The target was tRNA 2-thiouridine synthesizing protein E (dissimilatory sulfite reductase, gamma subunit) from an alphaproteobacterium.

Target sequence: MTFVLDGKTFETNEEGYLTDPSDWSIKIAEFMAYEDNCCLTENHWVVIHLIRDYYREHQVAQGIRLLVNQIGKNLGKDKANSRYLYRLFPEGPAKQACKYAGLPKPTGCI

Starting nanobody, numbered sequentially along the chain: DVQLQESGGGLVQAGGSLRLSCAASGSILSFSLVGWWRQAPGKEREFVARIMSDGNTRLADSVKGRFTISIDSAENTLALQMNRLKPEDTAVYYCFAIRNQAYWGQGTQVTVSS

Co-folded model of the target and the binder:
């Protein structure tokens, strides 16, 4: 599948995930979130950058359990819970965050 | 392994100005996000301003038009210029950065007297 942004064509899989992670940009993240009716706030951007940096190092798209652990380690225990993450990403924190971060769909349960 | 060091806080009268600086132990341009958060007594830590790696800049609505965030690549510092300060700007200001993990500075106190 494809979409057009600023006159350039980008490829996605059937679920809307970028096929080439090197295509990712802040503008693409905003476009994808906008199409999902999600306005990216600064709390969203913190999560997006953390998971992008993690993927660069470990080549793992984080499911909800790993994401909760990473948020707790980096942002504090009061945010280390699924309720905080679902408030940011109501359709599924791991799925939405990875999608807007230009990463593969995570495969974990929960 | 990353150290962030704030400076420039202090006591100032309402309407005055302060400039905060944050020095990083590595290249400040290597972070995916750098910025400032603040925490007033009895309140949650809140966003103030940030710059992303592509230069995209955002300020909180409460400080827009009064504060300016910038990077001085030659000095390797993140700066927050705070103008027309109000008593409600009184808080501990934290430098924040992301590179593989989140890093917080120890904070610098800003106190605005009426």
């Amino acid at each position: 599948m494809t979409f057009v942004l600023d006159g350039k064509t980008f490829e996605t899989n059937e679920e809307g995930y970028l096929t080439d992670p090197s295509d990712w940009s802040i503008k693409i993240a905003e476009f994808m979130a906008y199409e999902d009716n999600c306005c990216l706030t600064e709390n969203h951007w913190v999560v997006i950058h953390l998971i992008r940096d993690y993927y660069r190092e470990h080549q793992v798209a984080q499911g909800i359990r790993l994401l909760v652990n990473q948020i707790g380690k980096n942002l504090g225990k009061d945010k280390a819970n699924s309720r905080y993450l679902y408030r940011l990403f109501p359709e599924g924190p791991a799925k939405q965050a990875c999608k807007y971060a230009g990463l593969p769909k995570p495969t974990g349960c929960i | 392994d990353v150290q962030l060091q704030e400076s420039g806080g202090g006591l100032v009268q309402a309407g005055g100005s302060l400039r905060l600086s944050c020095a990083a132990s590595g290249s400040i341009l290597s972070f995916s996000l750098v910025g400032w958060w603040r925490q007033a007594p009895g309140k949650e830590r809140e966003f103030v301003a940030r710059i992303m790696s592509d230069g995209n800049t955002r300020l909180a609505d409460s400080v827009k038009g009064r504060f300016t965030i910038s990077i001085d690549s030659a000095e390797n510092t993140l700066a927050l210029q705070m103008n027309r300060l109000k008593p409600e700007d009184t808080a501990v200001y934290y430098c924040f950065a992301i590179r593989n993990q989140a890093y917080w500075g120890q904070g610098t106190q800003v106190t605005v007297s009426s």

Every structure and binding outcome here was computed rather than measured.

## Step 1: M52→F

With M52→F adopted, the target was predicted to be held more tightly. In the binder's CDR2, methionine had rested against the target's I26, W45 and H49, and phenylalanine kept those partners. A flat, rigid ring probably suited this partly aromatic patch better, even though binder S32 lost its packing against H49, and binder D54 against I26. This variant became the reference.

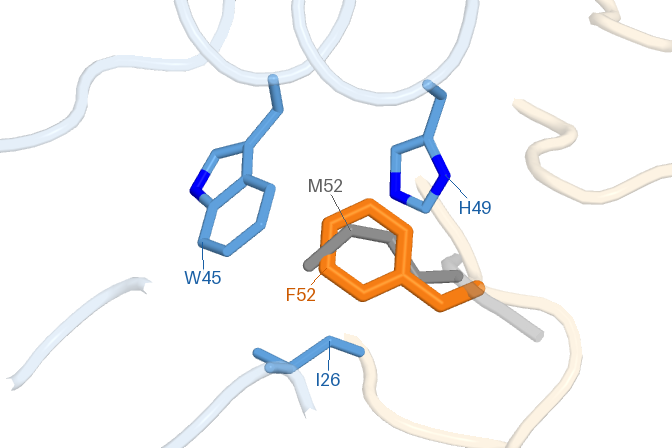
M52→F beside target I26, W45 and H49, with the old side chain gray, the new one orange and target residues blue. Here and below, any dashes link polar atoms that lie close in one sampled model; the text follows the consensus of the predictions, so the two can differ.

## Step 2: F52→L/D54→A

By the model's reckoning, F52→L/D54→A was a far weaker binder than the reference. It could not be placed reliably on the target. Since D54 had only grazed the target's I26, losing the ring at 52 was the likelier cause, though the pair could not be separated.

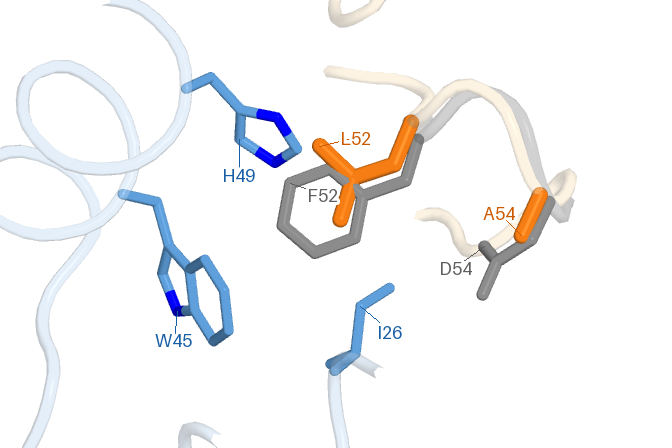
F52→L/D54→A with target I26, W45 and H49.

## Step 3: F52→M/Q101→E

As I read the prediction, F52→M/Q101→E was a loss for binding. Methionine touched the same patch as phenylalanine, but step 1 had already favored the ring. In CDR3, Q101 had skimmed the target's L50 and N74, whereas glutamate formed a salt bridge with its K73. That did not rescue the variant, in which binder W37 also lost contact with target E42.

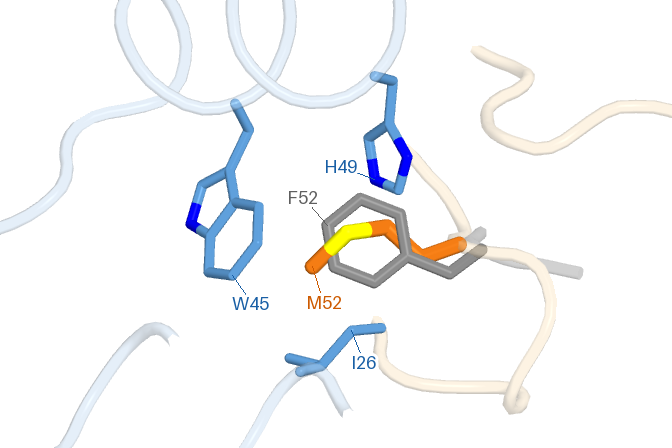
F52→M with target I26, W45 and H49.

## Step 4: R58→Q/I98→K

Introducing R58→Q/I98→K brought a steep decline in predicted binding, with no dependable pose. R58 in CDR2 had made a salt bridge with target E42, and I98 in CDR3 had nestled against target V46, H49 and L50. Removing the ion pair or pushing a charge into a greasy site could each have been costly.

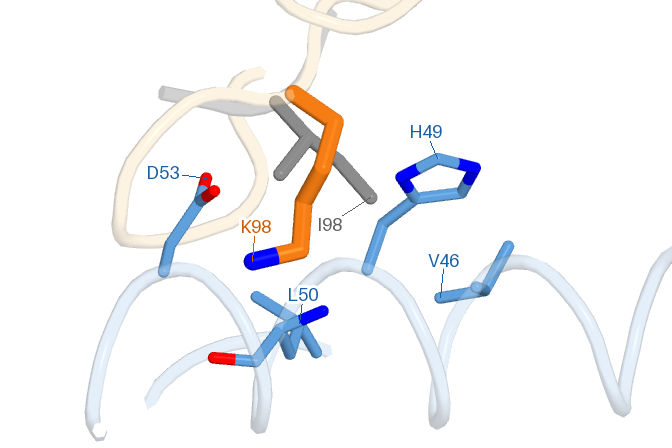
I98→K laid onto the reference pose, with target V46, H49, L50 and D53.

## Step 5: L33→V/I98→Y

The modelled grip of the L33→V/I98→Y variant loosened drastically, and its placement became uncertain. L33 in CDR1 had leaned on the target's H49, as had I98. Valine shortened one side chain while tyrosine enlarged the other, so either might have spoiled the fit.

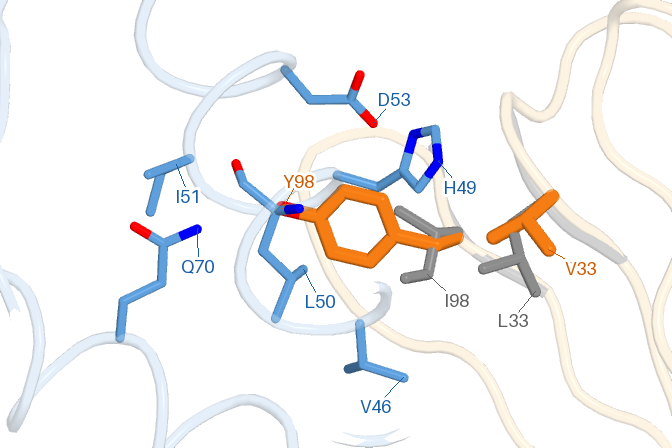
L33→V/I98→Y laid onto the reference pose, with target V46, H49, L50, I51, D53 and Q70.

## Step 6: R50→V/F52→Y

When the binder took on R50→V/F52→Y, the computed result was a large loss of binding. In CDR2, valine gave up arginine's salt bridge and hardly reached target E42. Tyrosine kept the target's I26 and W45 but lost H49, and binder W37 shifted from E42 to V46. The added hydroxyl may have displaced the ring, or valine may have been a poor neighbor for an acid.

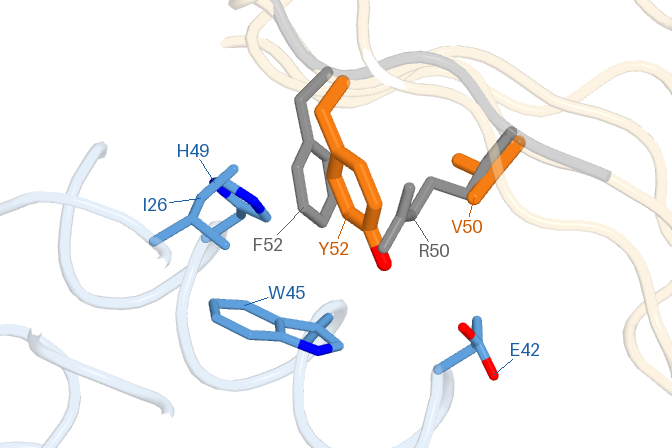
R50→V/F52→Y with target I26, E42, W45 and H49.

## Step 7: I98→Y

With I98→Y alone, the target was expected to be held far more weakly. No trustworthy pose emerged. The site at target V46, H49 and L50 apparently suited a compact aliphatic side chain and could not accommodate tyrosine. This mutation was enough to account for step 5.

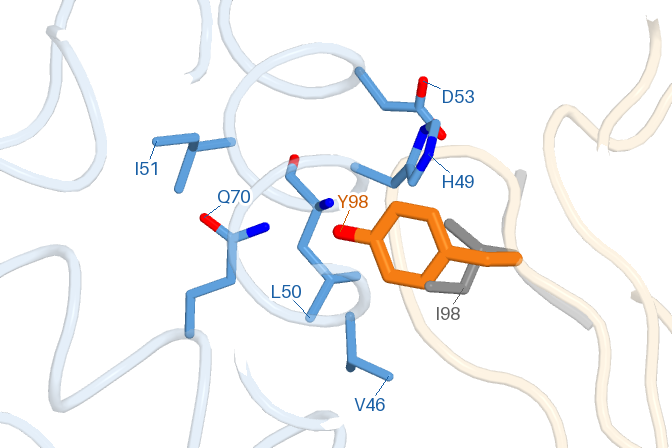
I98→Y laid onto the reference pose, with target V46, H49, L50, I51, D53 and Q70.

## Step 8: S32→V/F96→S

The model rated S32→V/F96→S a much weaker binder than the reference, and could not settle on a placement. Valine lacked the hydroxyl with which S32, in CDR1, had hydrogen-bonded to target D53. Serine lacked the ring with which F96, in CDR3, had covered target V46. Either loss could have mattered.

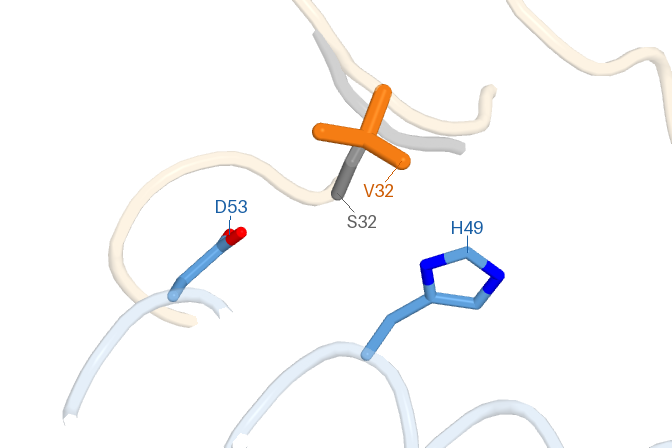
S32→V laid onto the reference pose, with target H49 and D53.

## Step 9: R50→T/R99→K

To my eye, R50→T/R99→K was a predicted gain for binding. Threonine surrendered the salt bridge and only brushed target E42, while lysine in CDR3, like the arginine before it, just grazed target D53. The contacts did not explain the gain, but they showed that the salt bridge was dispensable, so its loss alone was an unlikely explanation for step 6. Both mutations entered the reference.

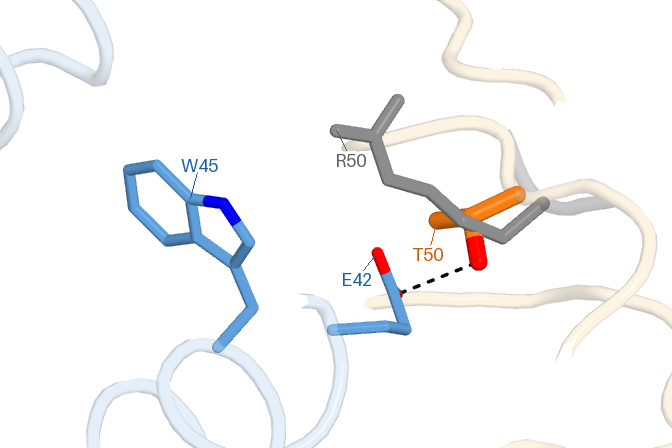
R50→T with target E42 and W45.

## Step 10: A102→G

Introducing A102→G gave a decline in modelled binding. This CDR3 position kept its backbone hydrogen bond to target N74 but no longer packed against it. The missing methyl group, and perhaps glycine's extra flexibility, plausibly accounted for the cost.

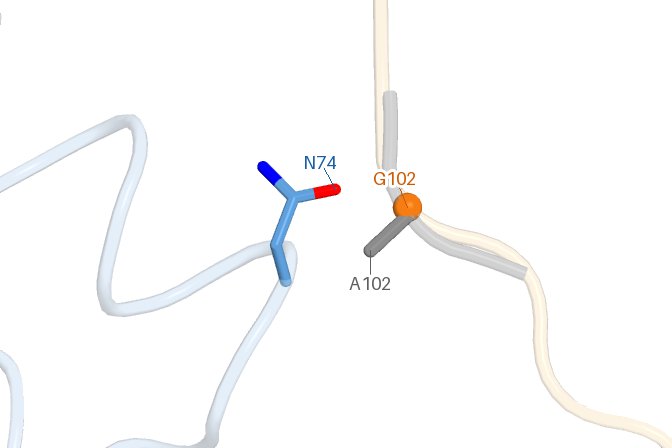
A102→G with target N74.

## Step 11: L33→I/D54→Y

The predicted grip of the L33→I/D54→Y variant loosened. Isoleucine still met the target's H49. Tyrosine traded aspartate's faint touch on target I26 for packing against W24, and binder N100 gained a hydrogen bond to target E57. These extra contacts left the decline unexplained.

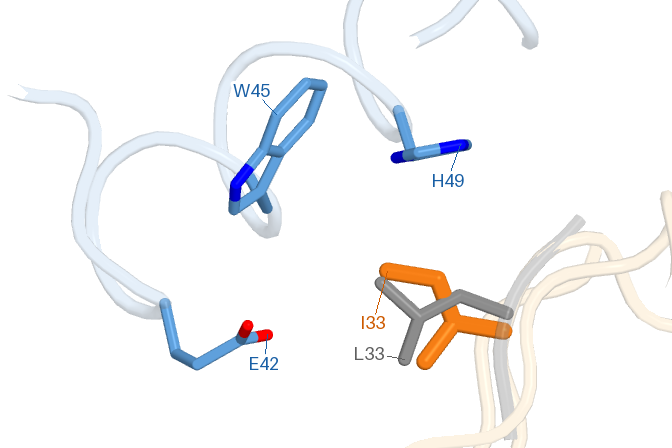
L33→I with target E42, W45 and H49.

## Step 12: L29→H

When the binder took on L29→H, computed binding was essentially unchanged. Neither leucine nor histidine at this CDR1 position made lasting contact with the target, which fitted the outcome. The reference kept leucine.

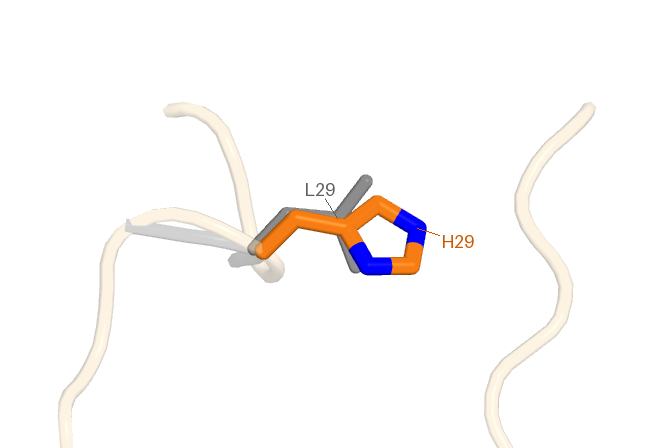
L29→H, with no target residue near enough to be drawn.

## Step 13: L33→I

With L33→I on its own, the target was predicted to be held more weakly. Isoleucine retained target H49 and even added W45. Its branch next to the backbone may have fitted less comfortably than leucine's shape, which could also have explained step 11.

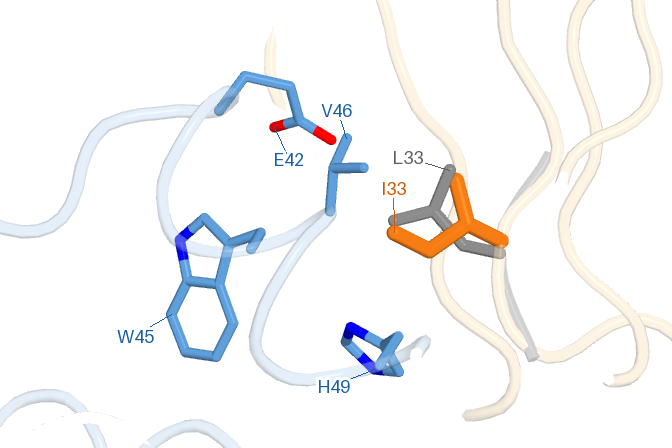
L33→I with target E42, W45, V46 and H49.

## Step 14: S32→R/Q101→S

By the model's estimate, S32→R/Q101→S bound far more weakly than the reference, with no convincing pose. Q101 had been peripheral, so suspicion fell on replacing the small serine bonded to target D53. Arginine could in principle pair with that acid, but it was bulky and would have sat near the target's R52 and R56.

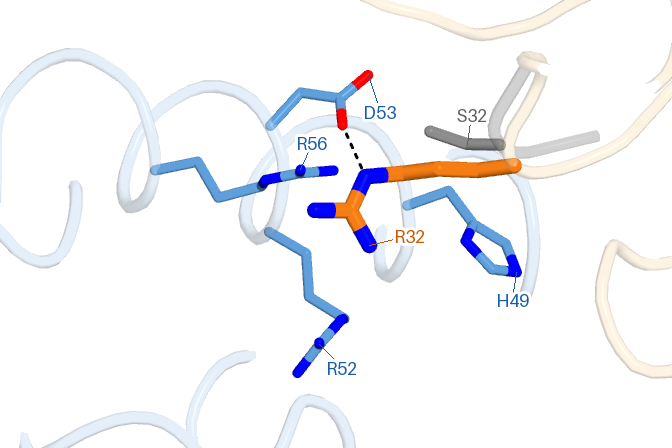
S32→R laid onto the reference pose, with target H49, R52, D53 and R56.

## Step 15: N56→S/Q101→K

On my reading, N56→S/Q101→K was a gain for predicted binding. Position 56 in CDR2 had no persistent target contact before or after, and lysine skimmed target L50 and N74 just as glutamine had. The contacts offered no explanation, and neither mutation could be credited alone. Both were carried into the reference.

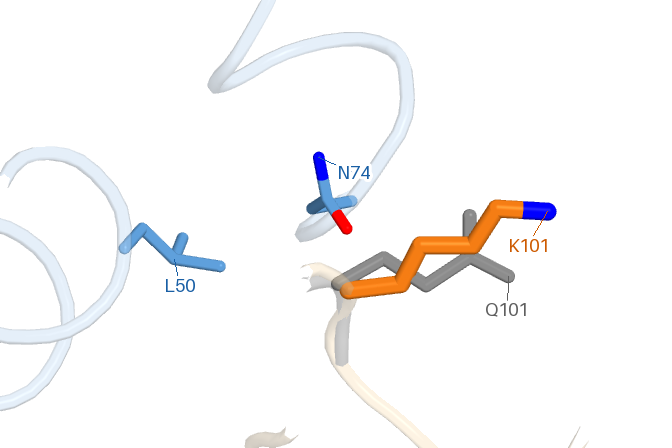
Q101→K with target L50 and N74.

## Step 16: F52→L/F96→S

Introducing F52→L/F96→S produced a sharp decline in predicted binding. Leucine held the target's I26 and W45 but lost H49, and serine let go of V46. Binder W37 moved from E42 to V46, while binder D54 and R58 settled against I26 and E42 respectively. This rearrangement apparently could not replace the aromatic rings.

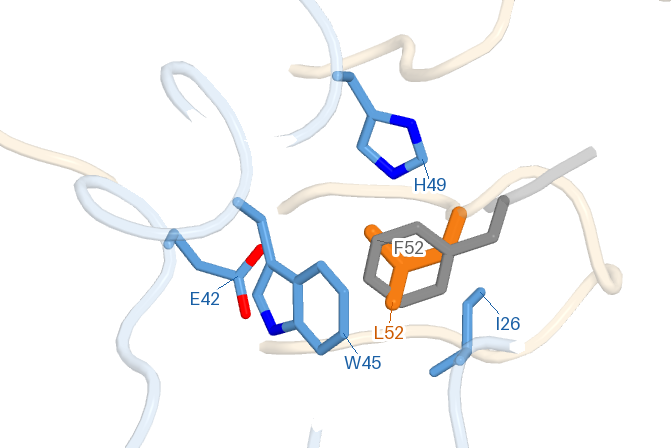
F52→L with target I26, E42, W45 and H49.

## What the predictions favored

The best design combined M52→F, R50→T, R99→K, N56→S and Q101→K. It was predicted to bind far better than the start, with moderate confidence in its interface.

Final sequence: DVQLQESGGGLVQAGGSLRLSCAASGSILSFSLVGWWRQAPGKEREFVATIFSDGSTRLADSVKGRFTISIDSAENTLALQMNRLKPEDTAVYYCFAIKNKAYWGQGTQVTVSS

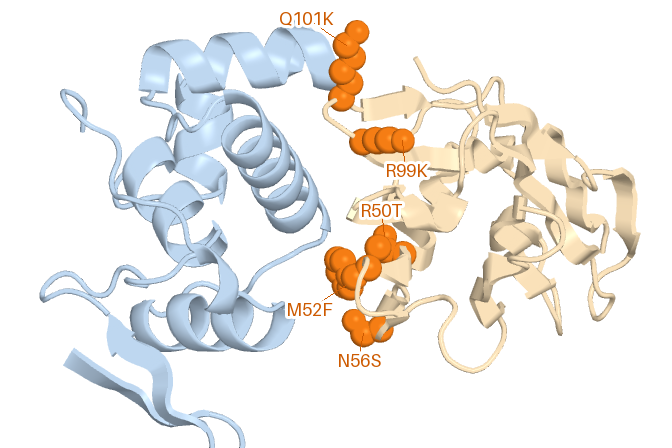
The final complex, with the target pale blue, the binder pale orange and side chains differing from the start as orange spheres.

The predictions favored close-fitting hydrophobic side chains on the target's helical face: phenylalanine at binder 52 against I26, W45 and H49, leucine at 33 against H49, and isoleucine at 98 against V46, H49 and L50. Alanine at 102 was preferred beside target N74. F96 over target V46 also looked worth keeping, though it was never changed alone.

Polar contacts surrounded that core. In the final model, binder S32 and the backbone of N100 hydrogen-bonded to target D53, and the backbone of A102 to N74. Binder T50 now hydrogen-bonded to target E42, which W37 and F47 flanked, while R58 paired with target E30 and lay against W45.

The predictions argued against tyrosine at 98, isoleucine at 33, glycine at 102 and methionine at 52. With less certainty, because the mutations came in pairs, they also disfavored leucine or tyrosine at 52, lysine at 98, and replacing S32, R58 or F96. Added contacts alone were a poor guide, and this target seemed to reward shape above all.